# Sequence edits in a minibinder against a Neurospora crassa protein

The target was the NADH-ubiquinone oxidoreductase 10.5 kDa subunit from Neurospora crassa.

Target sequence: MSGRFAFNKGLKEVRFLFCQTGEHSAATRSFLLRNYPAMKKDNPATPILIRDASGTLPKVYARFEFGKEKSQSLEGLSDQQIEETVSSLVKNNS

Starting minibinder sequence: GKLRRYRIEAVPEGEDEDGRPILYLDLPGDIHLSSLSKIFRKVREEVDKRKISPDRKEYTIEIELEEDQ

Computed backbone of the complex, before any changes:
């Protein structure tokens, strides 16, 4: 069954950047706590990489086939906005 | 507490200001993300012991975490 985060077939990897302690990353951390297990389960062949570094503003990257890469800042977004942003990024082939 | 072993793929990409490889982690889905700072610390320690070069593609790192009580 396709899950809530069934990735586009052309998606080669997803990367999340955030800070473990910064308030700017709190919503991103919460999103990952809630959804990373499901994303891994739904997409076992697609790496979902995370980086935790002090001072890192929250951001998500999606790398697609043929060298395409898209990214989106998650700073200032609510949990719902992050969910919509990530879902749009990983499901759309552009 | 009870220890559990996790297999983590660490992908070096680029270098920080100190010349150390920047590490991106692909974690197992059953690992508890509330321990993320501990996970990164343990992985960094293991990577530093191996003297991993920034031009390697990826590493499989095993760490042990105590299950929360």
């Amino acid at each position: 069954m396709s899950g809530r985060f069934a990735f586009n077939k052309g998606l080669k990897e997803v990367r999340f950047l955030f800070c473990q302690t910064g308030e700017h990353s709190a919503a991103t951390r919460s999103f990952l706590l809630r959804n990373y297990p499901a994303m891994k389960k739904d997409n076992p062949a697609t790496p979902i990489l995370i980086r935790d570094a002090s001072g890192t503003l929250p951001k998500v990257y999606a790398r697609f086939e043929f060298g395409k890469e898209k990214s989106q800042s998650l700073e200032g977004l609510s949990d719902q906005q992050i969910e919509e942003t990530v879902s749009s990024l990983v499901k759309n082939n552009s | 507490g009870k220890l559990r072993r996790y297999r983590i793929e660490a992908v070096p990409e680029g270098e920080d200001e100190d010349g150390r490889p920047i590490l991106y982690l692909d974690l197992p889905g059953d690992i508890h993300l509330s321990s993320l700072s501990k996970i990164f610390r343990k992985v960094r320690e293991e990577v530093d012991k191996r003297k991993i070069s920034p031009d390697r593609k990826e590493y499989t790192i095993e760490i042990e975490l105590e299950e929360d009580q």

All structures and binding effects described here were predicted by computation, and none was measured.

Trial 1. Predicted binding strength for the S34N variant was level with the starting design, which remained the baseline. Ser34, in a binder loop, had only grazed target Leu33, whereas asparagine formed a backbone hydrogen bond to target Arg29. Such bonds may have earned little because exposed polar groups bond readily with water too.

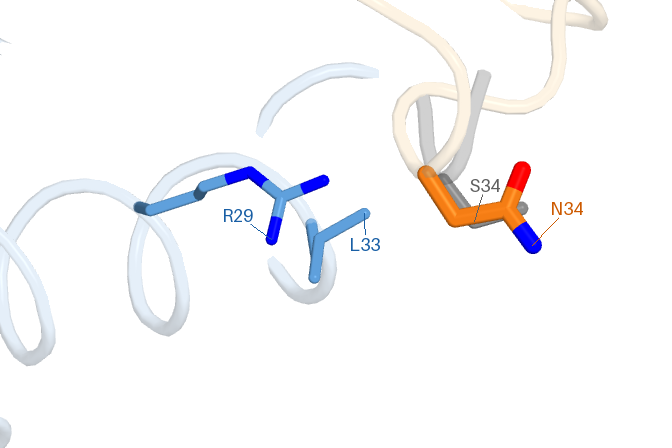
The S34N edit, with the old side chain in gray, the new one in orange, and target Arg29 and Leu33 in blue. Dashes in these pictures mark polar contacts in a single prediction; a bond that most other predictions lack is treated as absent in the text.

Trial 2. When S37H was introduced, the modelled complex was about as tight as before, and the baseline stood. In the binder's first helix, serine had lightly touched target Gln20 and Asp52. Histidine packed against Gln20 and hydrogen-bonded to it, without evident benefit.

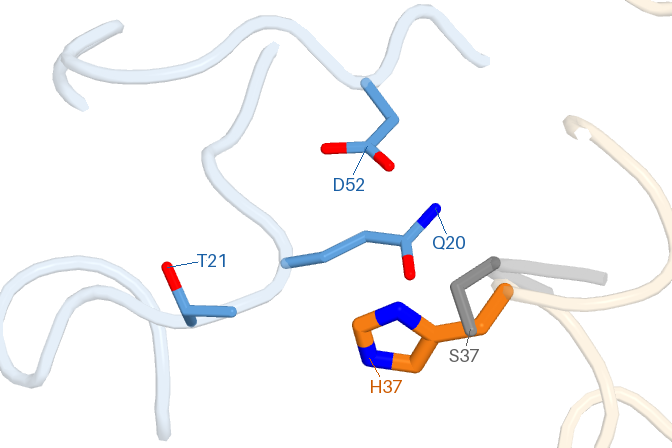
The S37H edit beside target Gln20, Thr21 and Asp52.

Trial 3. Engineered into the baseline, L27I preserved predicted binding and was not kept. This binder loop residue retained its backbone hydrogen bond and packing with target Tyr36 but lost contact with target Ile50. Either hydrophobic isomer apparently served against the tyrosine ring.

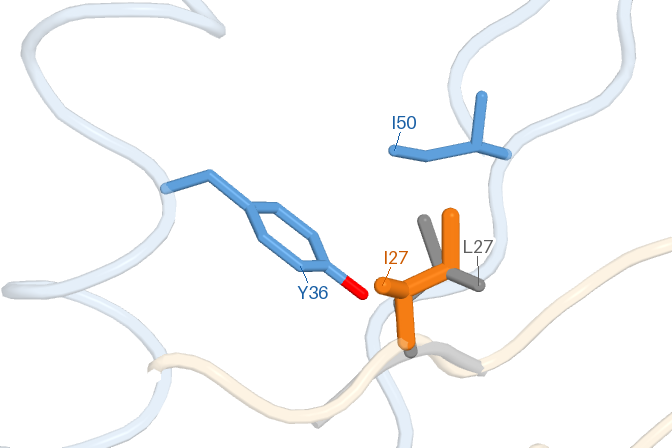
The L27I edit with target Tyr36 and Ile50.

Trial 4. With L33I, the binder was predicted to grip the target slightly worse, and the edit was dropped. The binder's loop leucine had rested against Leu32, Leu33 and Tyr36 of a target helix. Isoleucine kept only Leu33 among these, though it gained a backbone hydrogen bond to target Gln20. Branching nearer the backbone probably fitted this hydrophobic patch less well.

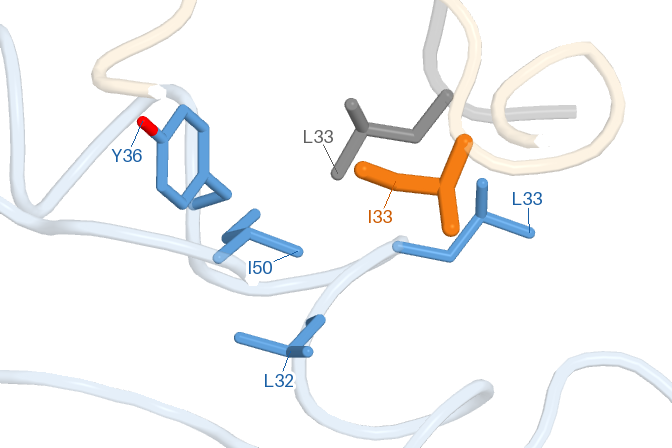
The L33I edit with target Leu32, Leu33, Tyr36 and Ile50.

Trial 5. Introducing L36D lowered predicted binding, so the baseline was unchanged. Leucine in the binder's first helix had packed against target Phe18 and Ile50, while aspartate merely brushed target Gln20. A negative charge was probably unwelcome beside this hydrophobic surface and the nearby target Asp52.

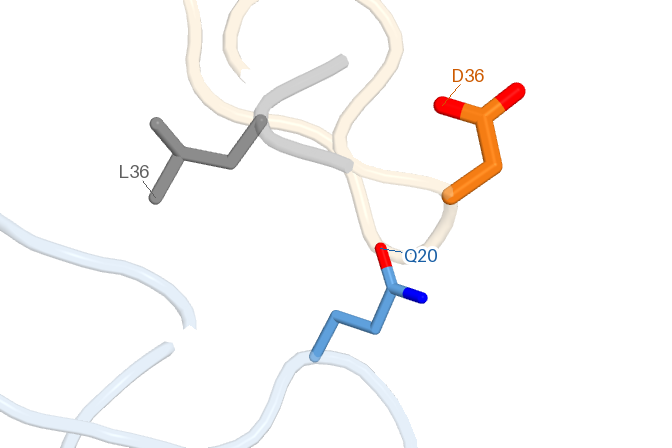
The L36D edit near target Gln20, with the old binder laid onto the new pose.

Trial 6. The L33M variant was computed to bind less tightly than the baseline, though with some doubt, and was set aside. Methionine retained target Leu32 and Leu33 and reached target Arg29. Like isoleucine, however, it lost target Tyr36, suggesting that leucine's fit against that ring mattered.

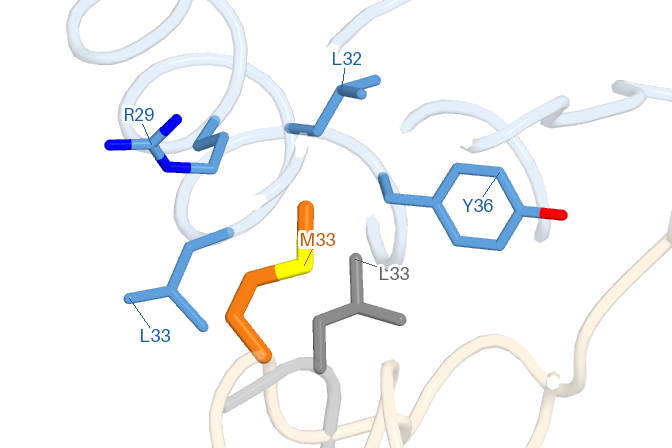
The L33M edit among target Arg29, Leu32, Leu33 and Tyr36.

Trial 7. Predicted binding strength for the G29P variant was higher, and it became the baseline. Glycine in this binder loop had scarcely reached target Pro37 and Lys40. Proline packed against target Lys40 and Lys41, and binder Asp26 gained a hydrogen bond to target Tyr36. The ring plausibly stiffened the loop while offering a nonpolar surface to the hydrocarbon stems of the lysines.

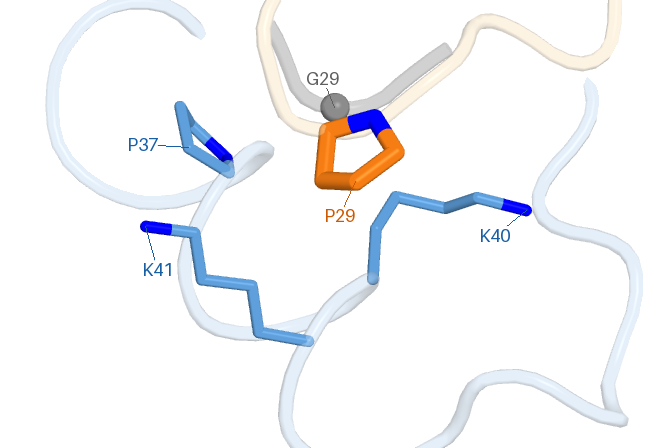
The G29P edit beside target Pro37, Lys40 and Lys41.

Trial 8. When L23E/L27I was introduced, the modelled complex was weaker, and neither edit was kept. Position 23, in the binder's second strand, stayed at the fringe of target Ile50 and Arg51, and position 27 still held target Tyr36. Binder Asp26, however, lost its hydrogen bonds to target Tyr36 and Ile48 and its packing with target Pro47. Since L27I alone had been neutral on the earlier baseline, suspicion fell on the glutamate or the combination.

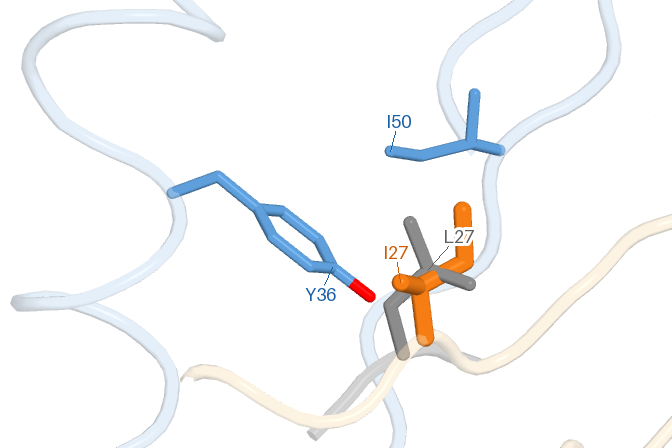
The L27I edit with target Tyr36 and Ile50.

Trial 9. Engineered into the baseline, Y24W preserved computed binding and was not adopted here. Tyrosine in the binder's second strand had lain across target Arg15, Leu49 and Arg51, and the larger indole added target Ile50 and Tyr61. Losses elsewhere, including the hydrogen bond from binder Asp26 to target Tyr36, may have offset this wider coverage.

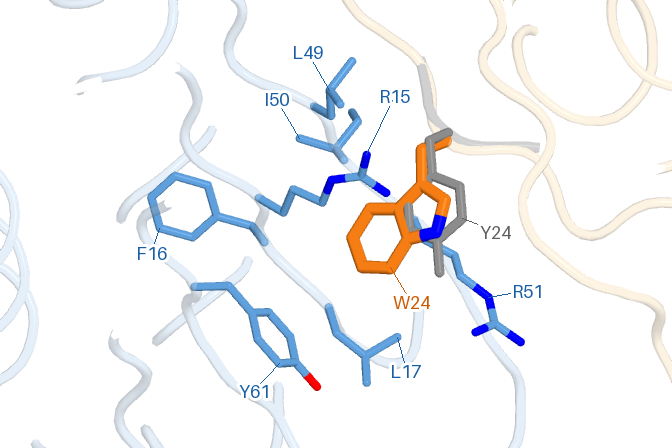
The Y24W edit with target residues including Arg15, Leu49, Ile50, Arg51 and Tyr61.

Trial 10. With K51R, the binder was predicted to grip the target about the same, and the baseline stood. Neither side chain at this binder loop position made lasting contact with the target, and the charge was conserved.

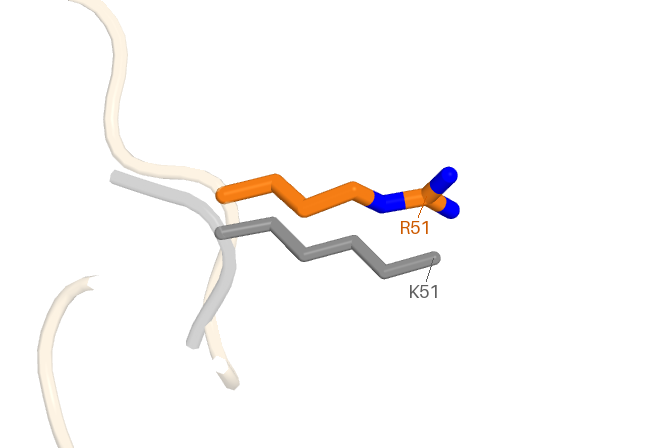
The K51R edit, with no target residue near enough to be drawn.

Trial 11. Introducing D26L lowered predicted binding sharply, and the edit was rejected. From the binder's second strand, aspartate had formed a salt bridge with target Lys40 and hydrogen bonds to target Tyr36 and the backbone of target Ile48. Leucine offered only packing against target Pro47, Ile48 and Leu49, and binder Pro29 lost its hold on target Lys40 and Lys41. Nonpolar contact apparently could not replace a polar network that may also have positioned the adjoining loop.

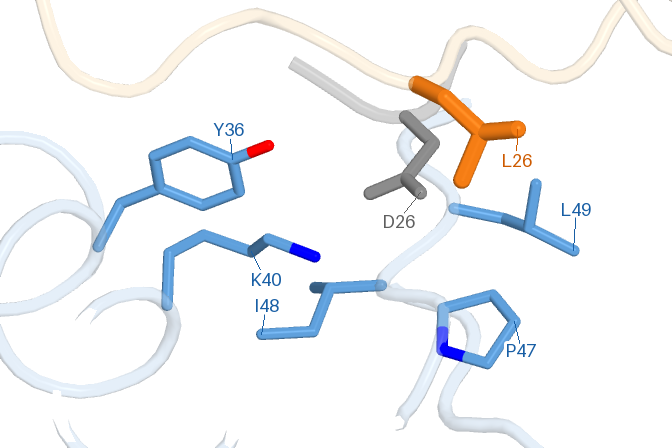
The D26L edit among target Tyr36, Lys40, Pro47, Ile48 and Leu49.

Trial 12. The L23R/L36F variant was computed to bind about as well as the baseline and did not replace it. Binder Arg23 remained peripheral, like the leucine before it. Binder Leu36 had packed against target Phe18, and phenylalanine extended this to target Arg29, Leu32, Leu33 and Ile50. The site seemed to accommodate the ring, although reduced packing by binder Pro29 and Leu33 may have cancelled any gain.

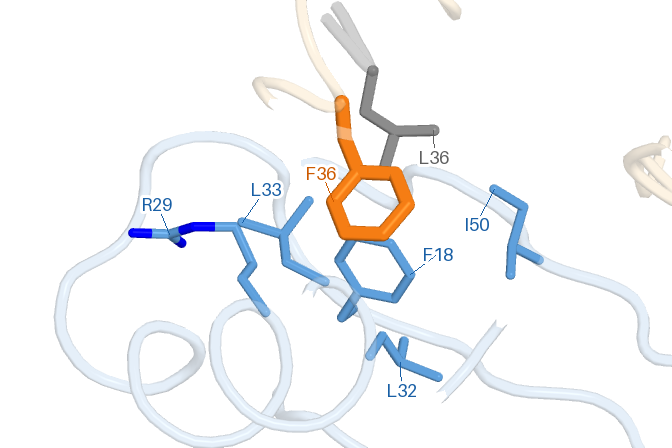
The L36F edit among target Phe18, Arg29, Leu32, Leu33 and Ile50.

Trial 13. Predicted binding strength for the F40W variant was lower than for the baseline, which was retained. Phenylalanine in the binder's first helix had covered target Ile50, Arg51 and Asp52. Tryptophan exchanged Ile50 for target Gln20, and binder Asp26 lost its hydrogen bond to target Tyr36. The bulkier ring may have fitted awkwardly against the target strand.

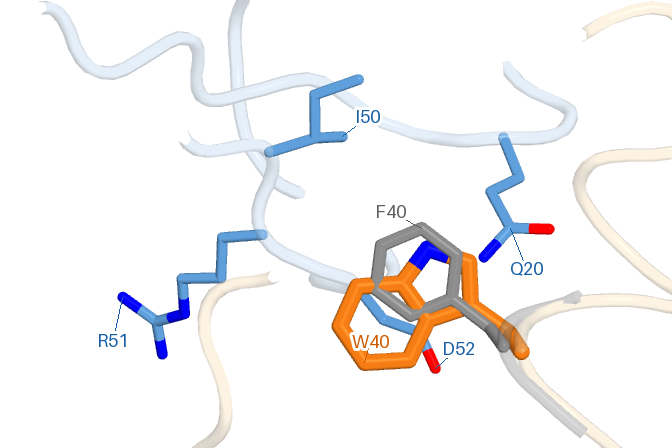
The F40W edit with target Gln20, Ile50, Arg51 and Asp52.

Trial 14. When Y24W/E58R was introduced, the modelled complex was slightly tighter, and both edits entered the baseline. Binder Trp24 added target Ile50 to the tyrosine's contacts. In a binder loop, Arg58 just reached target Pro47 and Leu49, where glutamate had made no stable contact. As Y24W alone had been neutral, the gain probably came from E58R or the pairing, though such faint contact hardly explained it.

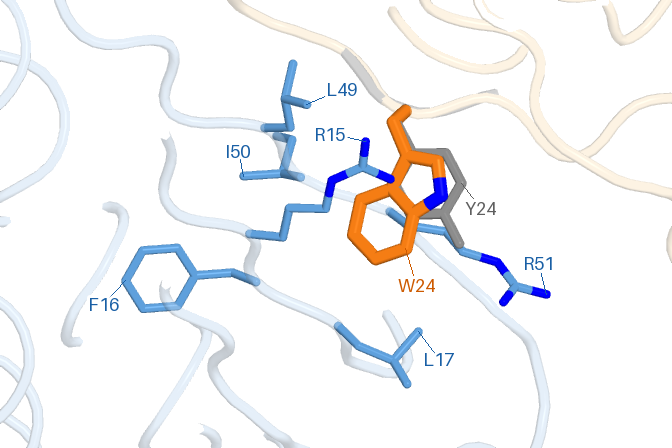
The Y24W edit with target residues including Arg15, Leu49, Ile50 and Arg51.

Trial 15. Engineered into the baseline, W24Y/L36S preserved predicted binding and was not carried forward. The restored tyrosine gave up target Ile50. Serine traded the leucine's packing against target Phe18 and Ile50 for hydrogen bonds to target Gln20 and Asp52, and binder Ser37 also bonded to Asp52. These polar contacts may have compensated, suggesting that aspartate had fared poorly at binder position 36 more for its charge than for its polarity.

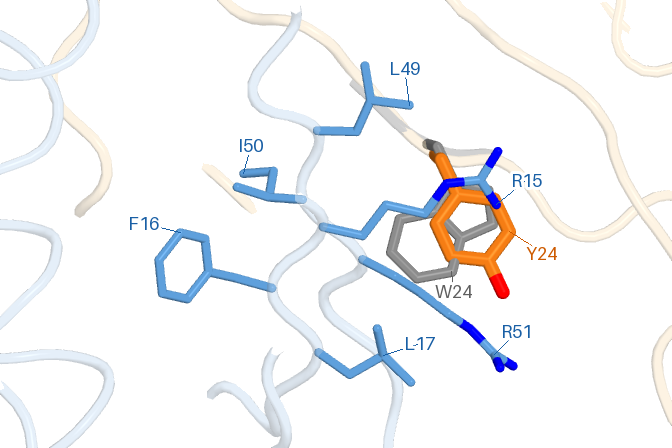
The W24Y edit with target residues including Arg15, Leu49, Ile50 and Arg51.

Trial 16. With K2R/S34N, the binder's predicted grip was about the same, and the baseline stood. Both edits lay in binder loops. Position 2 made no persistent target contact before or after, and asparagine, like serine, only skimmed target Leu33.

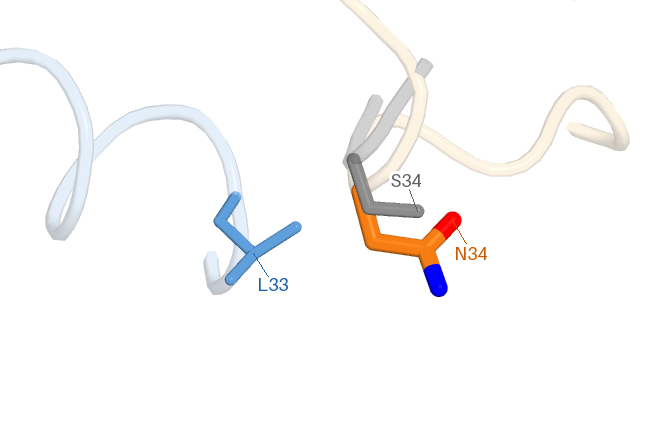
The S34N edit beside target Leu33.

Trial 17. Introducing F40K raised predicted binding, and the edit was kept. Lysine surrendered the phenylalanine's packing against target Ile50 and Arg51 but stayed against target Asp52 and formed a salt bridge with it. Together with the tryptophan result, this suggested that the site rewarded a complementary charge more than aromatic bulk.

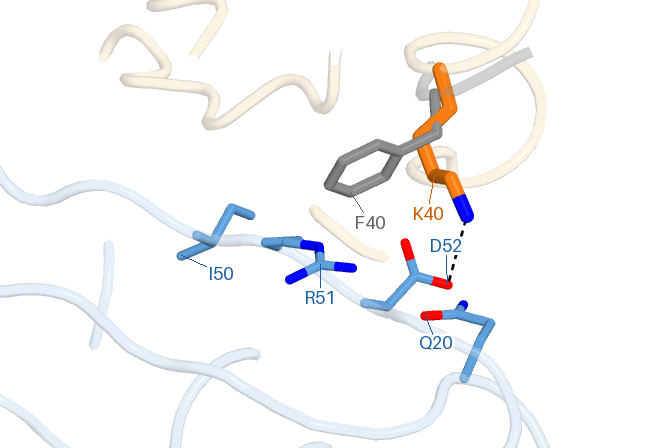
The F40K edit with target Gln20, Ile50, Arg51 and Asp52.

The best design overall carried Y24W/G29P/F40K/E58R. It was predicted to bind far better than the starting design, and its interface was modelled with confidence.

Final sequence: GKLRRYRIEAVPEGEDEDGRPILWLDLPPDIHLSSLSKIKRKVREEVDKRKISPDRKRYTIEIELEEDQ

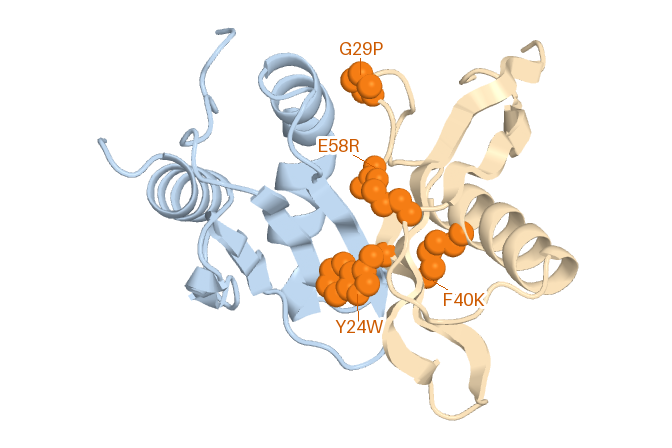
The whole final complex, with the target in pale blue, the binder in pale orange, and side chains that differ from the start as orange spheres.

The predictions favored a binder whose second strand paired with a target strand, through a backbone hydrogen bond between binder Leu25 and target Ile50. Beside it, they favored aspartate at binder position 26, facing target Lys40 and Tyr36, and accepted either tyrosine or tryptophan at 24, across target Arg15, Leu49 and Arg51. Against the target helix, they favored leucine or isoleucine at binder position 27, proline at 29 and leucine at 33. Lysine at binder position 40 suited target Asp52, and arginine at 58 may have helped slightly. Binder position 36 accepted leucine and, in paired edits, phenylalanine or serine.

The predictions weighed most heavily against replacing binder Asp26 with leucine. They also disfavored aspartate at binder position 36, tryptophan at 40, the L23E/L27I pair and, more tentatively, side chains at 33 that lost target Tyr36. Added contacts alone often brought no gain, and the clearest predicted improvements came from a rigid loop residue against the target's lysines and a positive charge opposite its Asp52.